# Editing a minibinder against an Aquisphaera DinB superfamily protein

The target was a DinB superfamily protein from Aquisphaera.

Target sequence: MNSRRMTLRFDSMDDIIPEVERLRRGCRTVGTWSLAQICQHLAMVARRVVDMPATDTPDRSQWVPPEQKAEVFRSGRIPEGLPAPDALLPPKDVDLDAAVEALRSALAYFKASDGPKVPHRFFGYLTRDEWEQLQCIHCAHHLSFAIPDATSR

Starting binder: MSREEELKSLIDELKNLLVSLKEAVKEAKDYAGFFRAGMLKWKAQRALEEIERDFPEEVDEEELKRLIEELEKIEEAGKKHFEEMKKR

All structures and binding effects described here were computed, not measured.

## The middle of helix 2 and its flanks

The first candidate carried the binder edits p.Tyr31Phe/p.Met39Arg. Tyr31 had rested against target Gln62 and Pro83, and Met39 against target Glu71, Val72, Ile78 and Pro79. The predicted interaction lost strength against the starting design, which remained the current lead. No reliable pose emerged. Burying a charge among nonpolar groups may have hurt, although the edits were not separated.

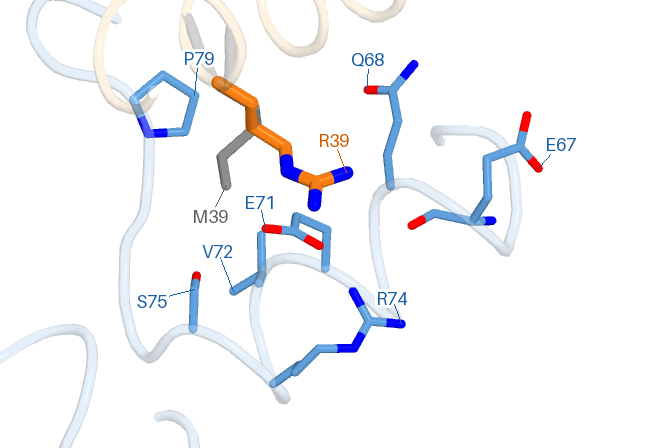
The p.Met39Arg edit overlaid on the earlier pose near target Glu71, Val72 and Pro79 (old side chain gray, new orange, target blue). Only one of the repeated predictions is pictured each time, with dashes for its possible hydrogen bonds; the discussion ignores those that don't recur across predictions.

Next, p.Trp42Arg replaced a ring touching target Met6, Ser75 and Arg77. Predicted affinity diminished versus the current lead. The binder could not be placed confidently, so repulsion from target Arg77 was only a possible cause.

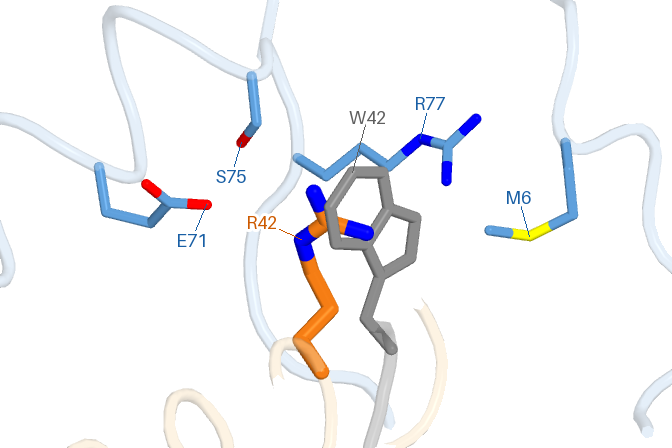
The p.Trp42Arg edit beside target Met6, Ser75 and Arg77.

In p.Ala32Lys/p.Arg46Glu, the alanine had touched target Val64, while the arginine lacked a steady partner. Modelled recognition improved greatly, and this became the current lead. The backbones of binder Lys32 and Tyr31 hydrogen-bonded to target Gln62, and binder Lys41 formed a salt bridge with target Glu80. Binder Glu46 sat near the like-charged target Glu71 but may have suited the nearby target arginines. Neither edit could be credited alone.

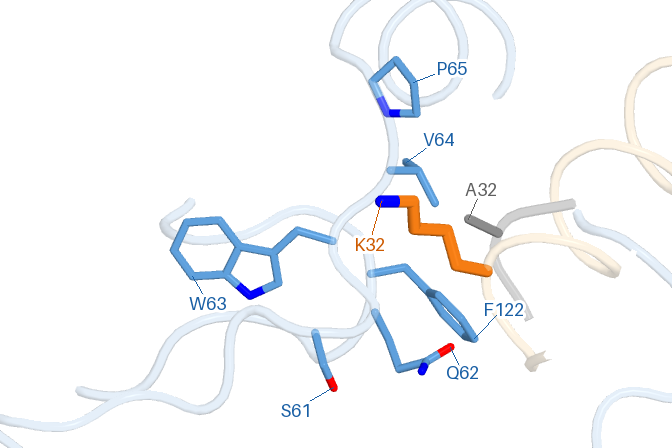
The p.Ala32Lys edit beside target Gln62, Trp63 and Val64.

The p.Trp42Ser edit removed an indole that now touched target Arg4, Met6, Arg77 and Glu80 and hydrogen-bonded to the target Ile78 backbone. The computed interaction weakened against the current lead. Serine reached only target Arg77, and both backbone bonds to target Gln62 disappeared, suggesting that the ring had steadied this particular pose.

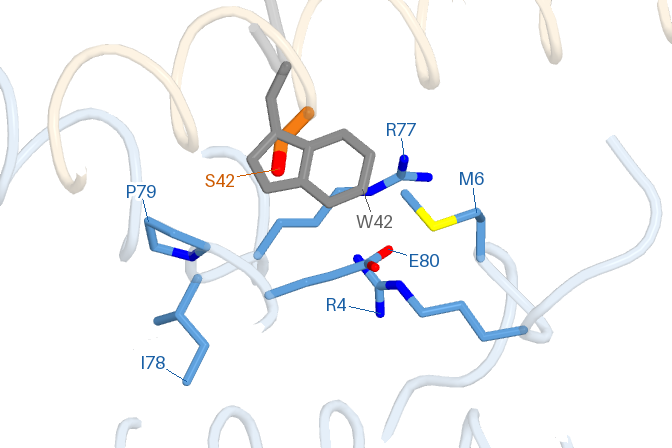
The p.Trp42Ser edit beside target Arg4, Arg77 and Ile78.

Candidate p.Glu46Ser/p.Glu49Arg removed two acids, the first near target Glu71 and the second paired with target Arg77. Expected affinity fell far below the current lead's, with no dependable pose. Making this stretch more positive probably clashed with the target's arginines.

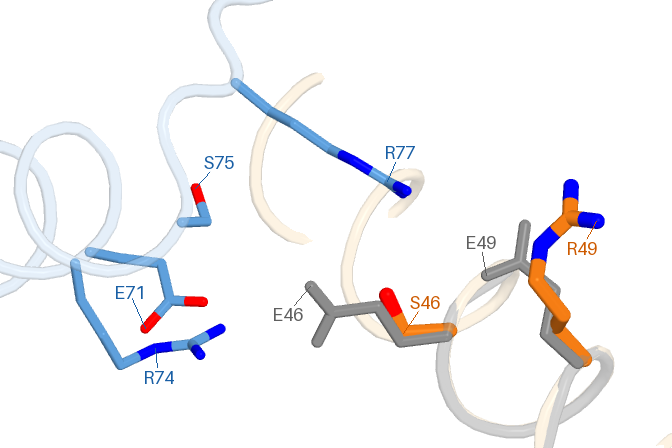
The p.Glu46Ser/p.Glu49Arg edits overlaid on the earlier pose near target Glu71, Arg74 and Arg77.

In p.Glu23Lys/p.Trp42Gln, a helix 1 residue without steady target contact changed along with the tryptophan spanning target Arg4, Met6, Arg77 and Glu80. Predicted recognition roughly equalled that of the current lead, which was kept. Gln42 hydrogen-bonded to target Arg4 and lay against target Arg77, perhaps compensating for the missing ring.

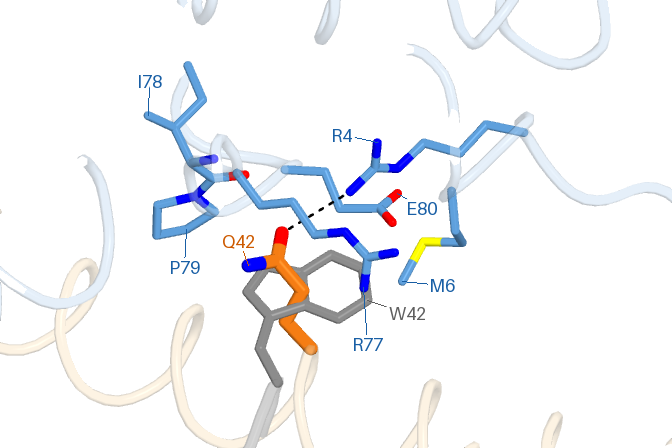
The p.Trp42Gln edit beside target Arg4, Met6 and Arg77.

## The start of helix 2

Candidate p.Lys32Arg/p.Phe35Leu altered the lysine at target Gln62 and a ring nestled among target Val64, Gln68, Val72, Pro79, Leu82, Phe122 and Phe123. The modelled interaction lost much strength against the current lead, and its geometry was uncertain. Leucine may have underfilled this hydrophobic pocket, though the arginine could also have contributed.

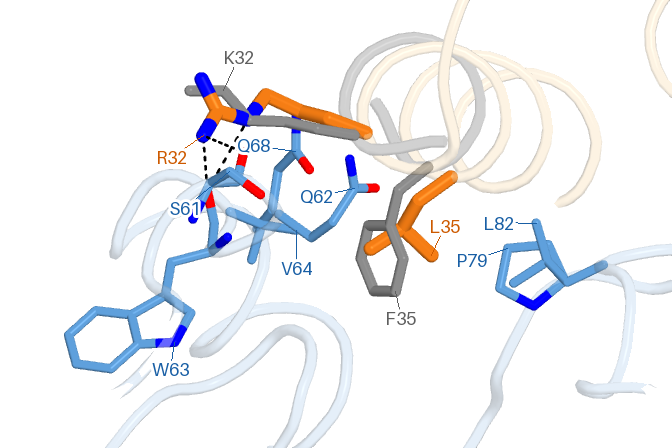
The p.Lys32Arg/p.Phe35Leu edits beside target Gln62, Val64 and Leu82.

Before p.Tyr31Gln, the tyrosine touched target Pro83, Arg121 and Phe122, and its backbone bonded to target Gln62. Predicted affinity was about retained, leaving the current lead in place. Glutamine kept that bond and still met target Pro83 and Phe122, so an aromatic ring seemed dispensable here.

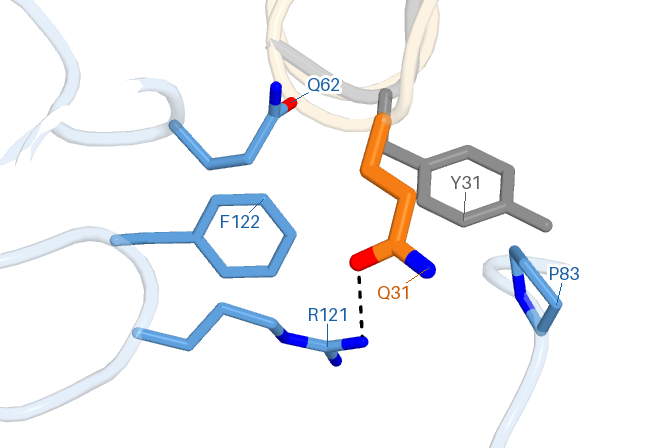
The p.Tyr31Gln edit beside target Gln62, Pro83 and Phe122.

## Helix 3 and the adjoining face of helix 2

In p.Glu49Asp/p.Phe82Asn, the glutamate had paired with target Arg77, and the helix 3 phenylalanine had covered target Gly81, Leu82 and Pro83. Computed recognition was about equal to the current lead's, and the edits were not kept. Neither new residue held a steady contact, while binder Lys32 gained one with target Val64. Both lost interactions appeared expendable in this setting.

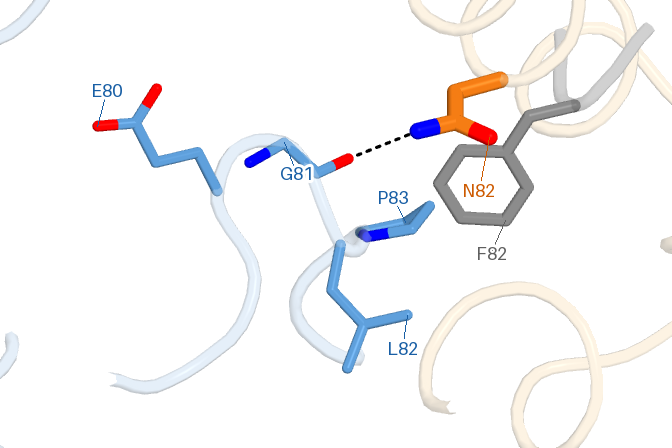
The p.Phe82Asn edit beside target Gly81, Leu82 and Pro83.

Candidate p.Met39Arg/p.Gln45Lys replaced a methionine lying on target Glu71, Val72 and Pro79 and a glutamine without a steady partner. The predicted interaction was far weaker than the current lead's. Arg39 and Lys45 formed salt bridges with target Glu71 and Glu80 respectively, but helix 3 lost packing along target residues 81 to 83. The ion pairs may not have repaid the cost of placing charge on a partly nonpolar surface.

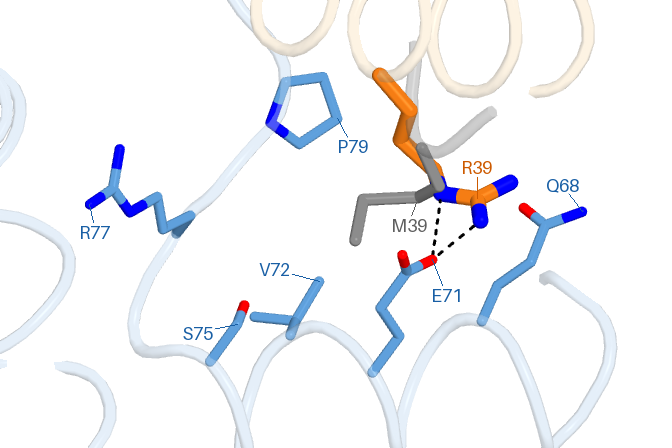
The p.Met39Arg edit beside target Gln68, Glu71 and Pro79.

In p.Asp30Gln/p.Phe34Gln, the loop aspartate had leaned on target Gln62, while the phenylalanine only grazed target Leu82. Modelled affinity diminished sharply versus the current lead. Both glutamines made marginal contact, the bridge to target Glu80 vanished, and binder Phe82 lost packing. The original residues may have supported the binder's own shape, which these contacts could not establish.

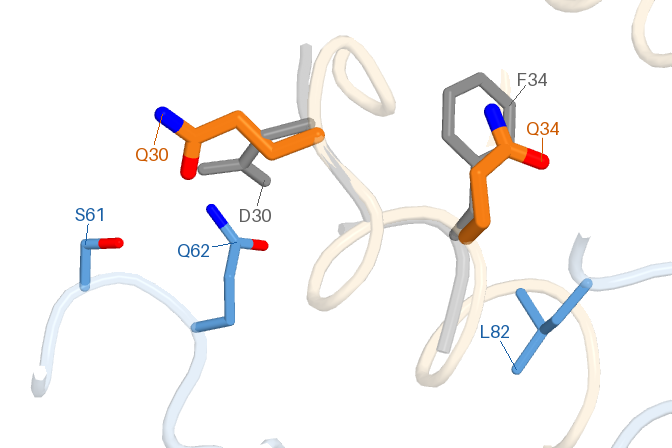
The p.Asp30Gln/p.Phe34Gln edits beside target Ser61, Gln62 and Leu82.

Candidate p.Arg36Glu/p.Phe82Tyr reversed a charge beside target Gln68 and added a hydroxyl to the ring covering target residues 81 to 83. Predicted recognition was poorer than in the current lead. Glu36 still touched target Gln68, while Tyr82 kept only target Pro83, which binder Lys86 no longer reached. Either the charge or the looser packing could have been responsible.

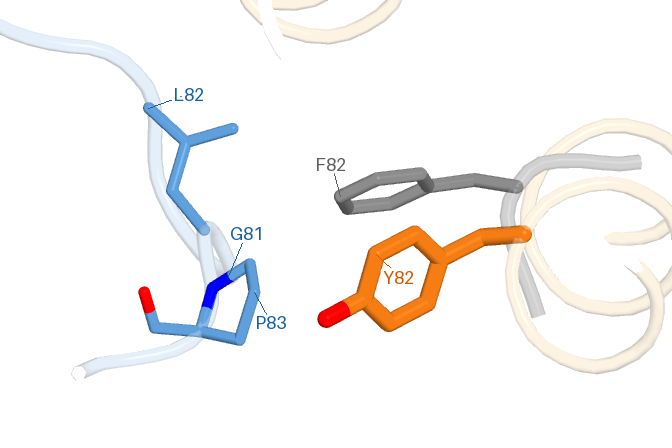
The p.Phe82Tyr edit beside target Gly81, Leu82 and Pro83.

With p.Met39Val/p.Phe82Leu, two hydrophobic residues shrank, the first on target Glu71, Val72 and Pro79, the second on target residues 81 to 83. The computed interaction gained strength, making this the current lead. Val39 met target Gln68 and Glu71, binder Leu82 met target Gly81 and Leu82, and binder Lys32 hydrogen-bonded to the target Trp63 backbone. Together, the smaller side chains may have let the helices settle better, despite losing the bridge to target Glu80.

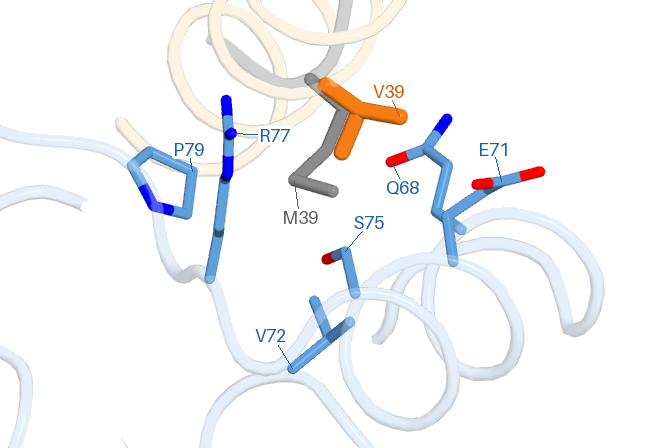
The p.Met39Val edit beside target Gln68, Glu71 and Val72.

The p.Leu82Thr edit then replaced the binder leucine resting on target Gly81 and Leu82. Expected affinity dropped below the current lead's. Threonine merely brushed target Gly81, and binder Lys86 lost its hydrogen bond to that residue's backbone. Since asparagine had been tolerated earlier, the value of packing here probably depended on the surrounding design.

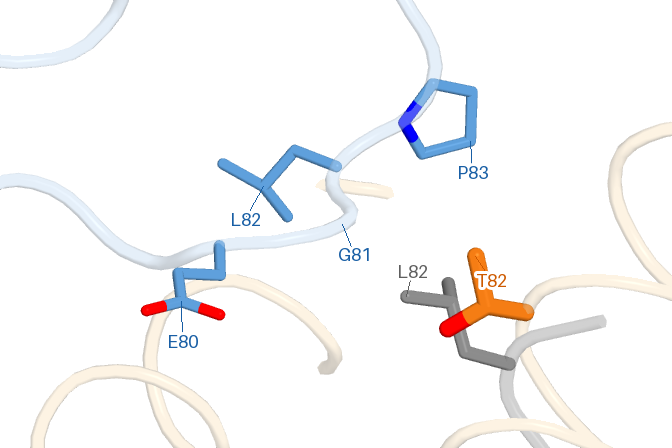
The p.Leu82Thr edit beside target Gly81, Leu82 and Pro83.

## Helix 2 against the target's loops

The p.Trp42Ser edit returned, with the indole now lying against target Glu71, Val72, Arg77, Ile78 and Pro79. Predicted recognition improved greatly, and this became the current lead. Serine again touched only target Arg77, but binder Lys41 regained target Glu80 and binder Glu46 settled against target Arg77. With Val39 and Leu82 in the binder, removing the ring may have let these charged partners approach, reversing the edit's earlier effect.

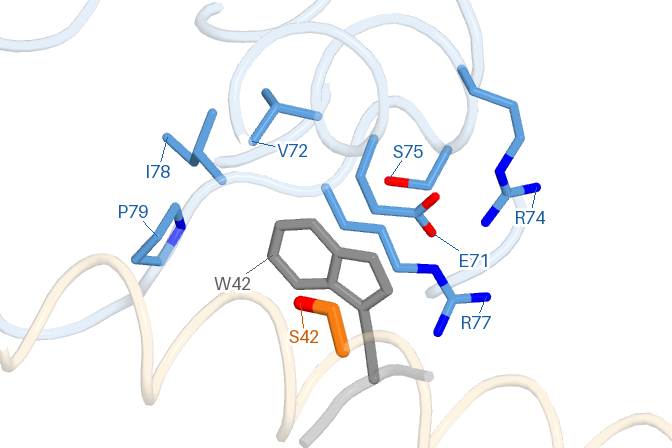
The p.Trp42Ser edit beside target Glu71, Val72 and Arg77.

Candidate p.Lys32Trp replaced a lysine that touched target Gln62 and Val64 and bonded to the target Trp63 backbone. The modelled interaction lost much strength against the current lead, and no trustworthy pose remained. A rigid indole probably could not mimic the slender lysine along this loop.

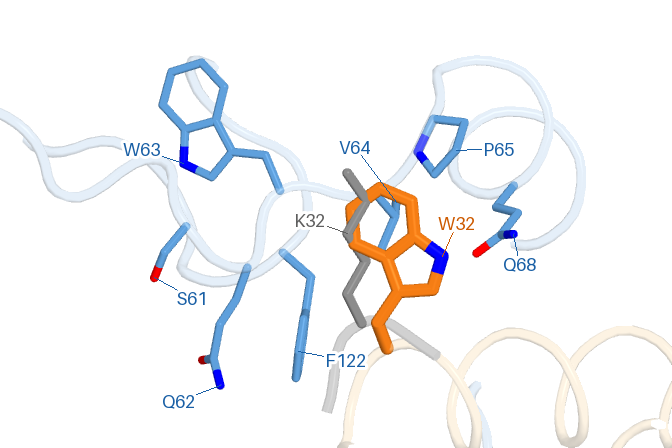
The p.Lys32Trp edit beside target Gln62, Trp63 and Val64.

## The whole interface

The best design carried p.Ala32Lys/p.Met39Val/p.Trp42Ser/p.Arg46Glu/p.Phe82Leu and was predicted to bind far better than the start, with a confidently modelled interface.

Final binder: MSREEELKSLIDELKNLLVSLKEAVKEAKDYKGFFRAGVLKSKAQEALEEIERDFPEEVDEEELKRLIEELEKIEEAGKKHLEEMKKR

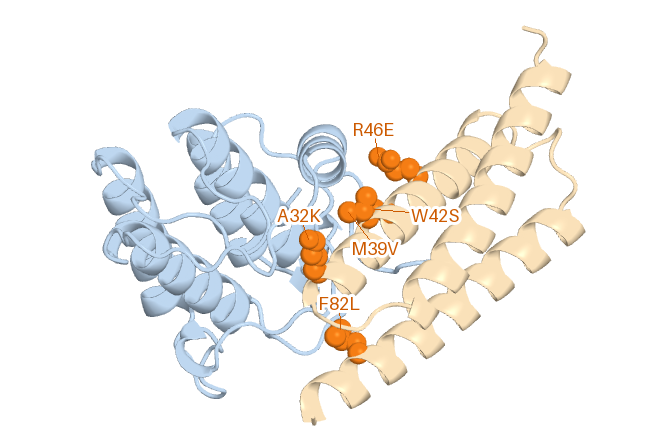
The final complex, with the target pale blue, the binder pale orange and side chains differing from the start as orange spheres.

The predictions favored a binder built around helix 2, with Phe35 filling the target's hydrophobic pocket and Lys32 following the target loop from Gln62 to Val64. Binder position 31 accepted tyrosine or glutamine. They also favored compact, nonpolar Val39 together with leucine at binder position 82, and serine at 42 helped only in that company. Complementary charges completed the site: binder Glu46 paired with target Arg74 and Arg77, binder Glu49 with target Arg77, and binder Lys41 with target Glu80.

In the binder, the predictions disfavored tryptophan at 32, arginine at 42 and threonine at 82. On the weaker evidence of paired edits, they also argued against arginine at 39, shrinking Phe35, replacing Asp30 and Phe34, combining Glu36 with Tyr82, and removing both acids at 46 and 49.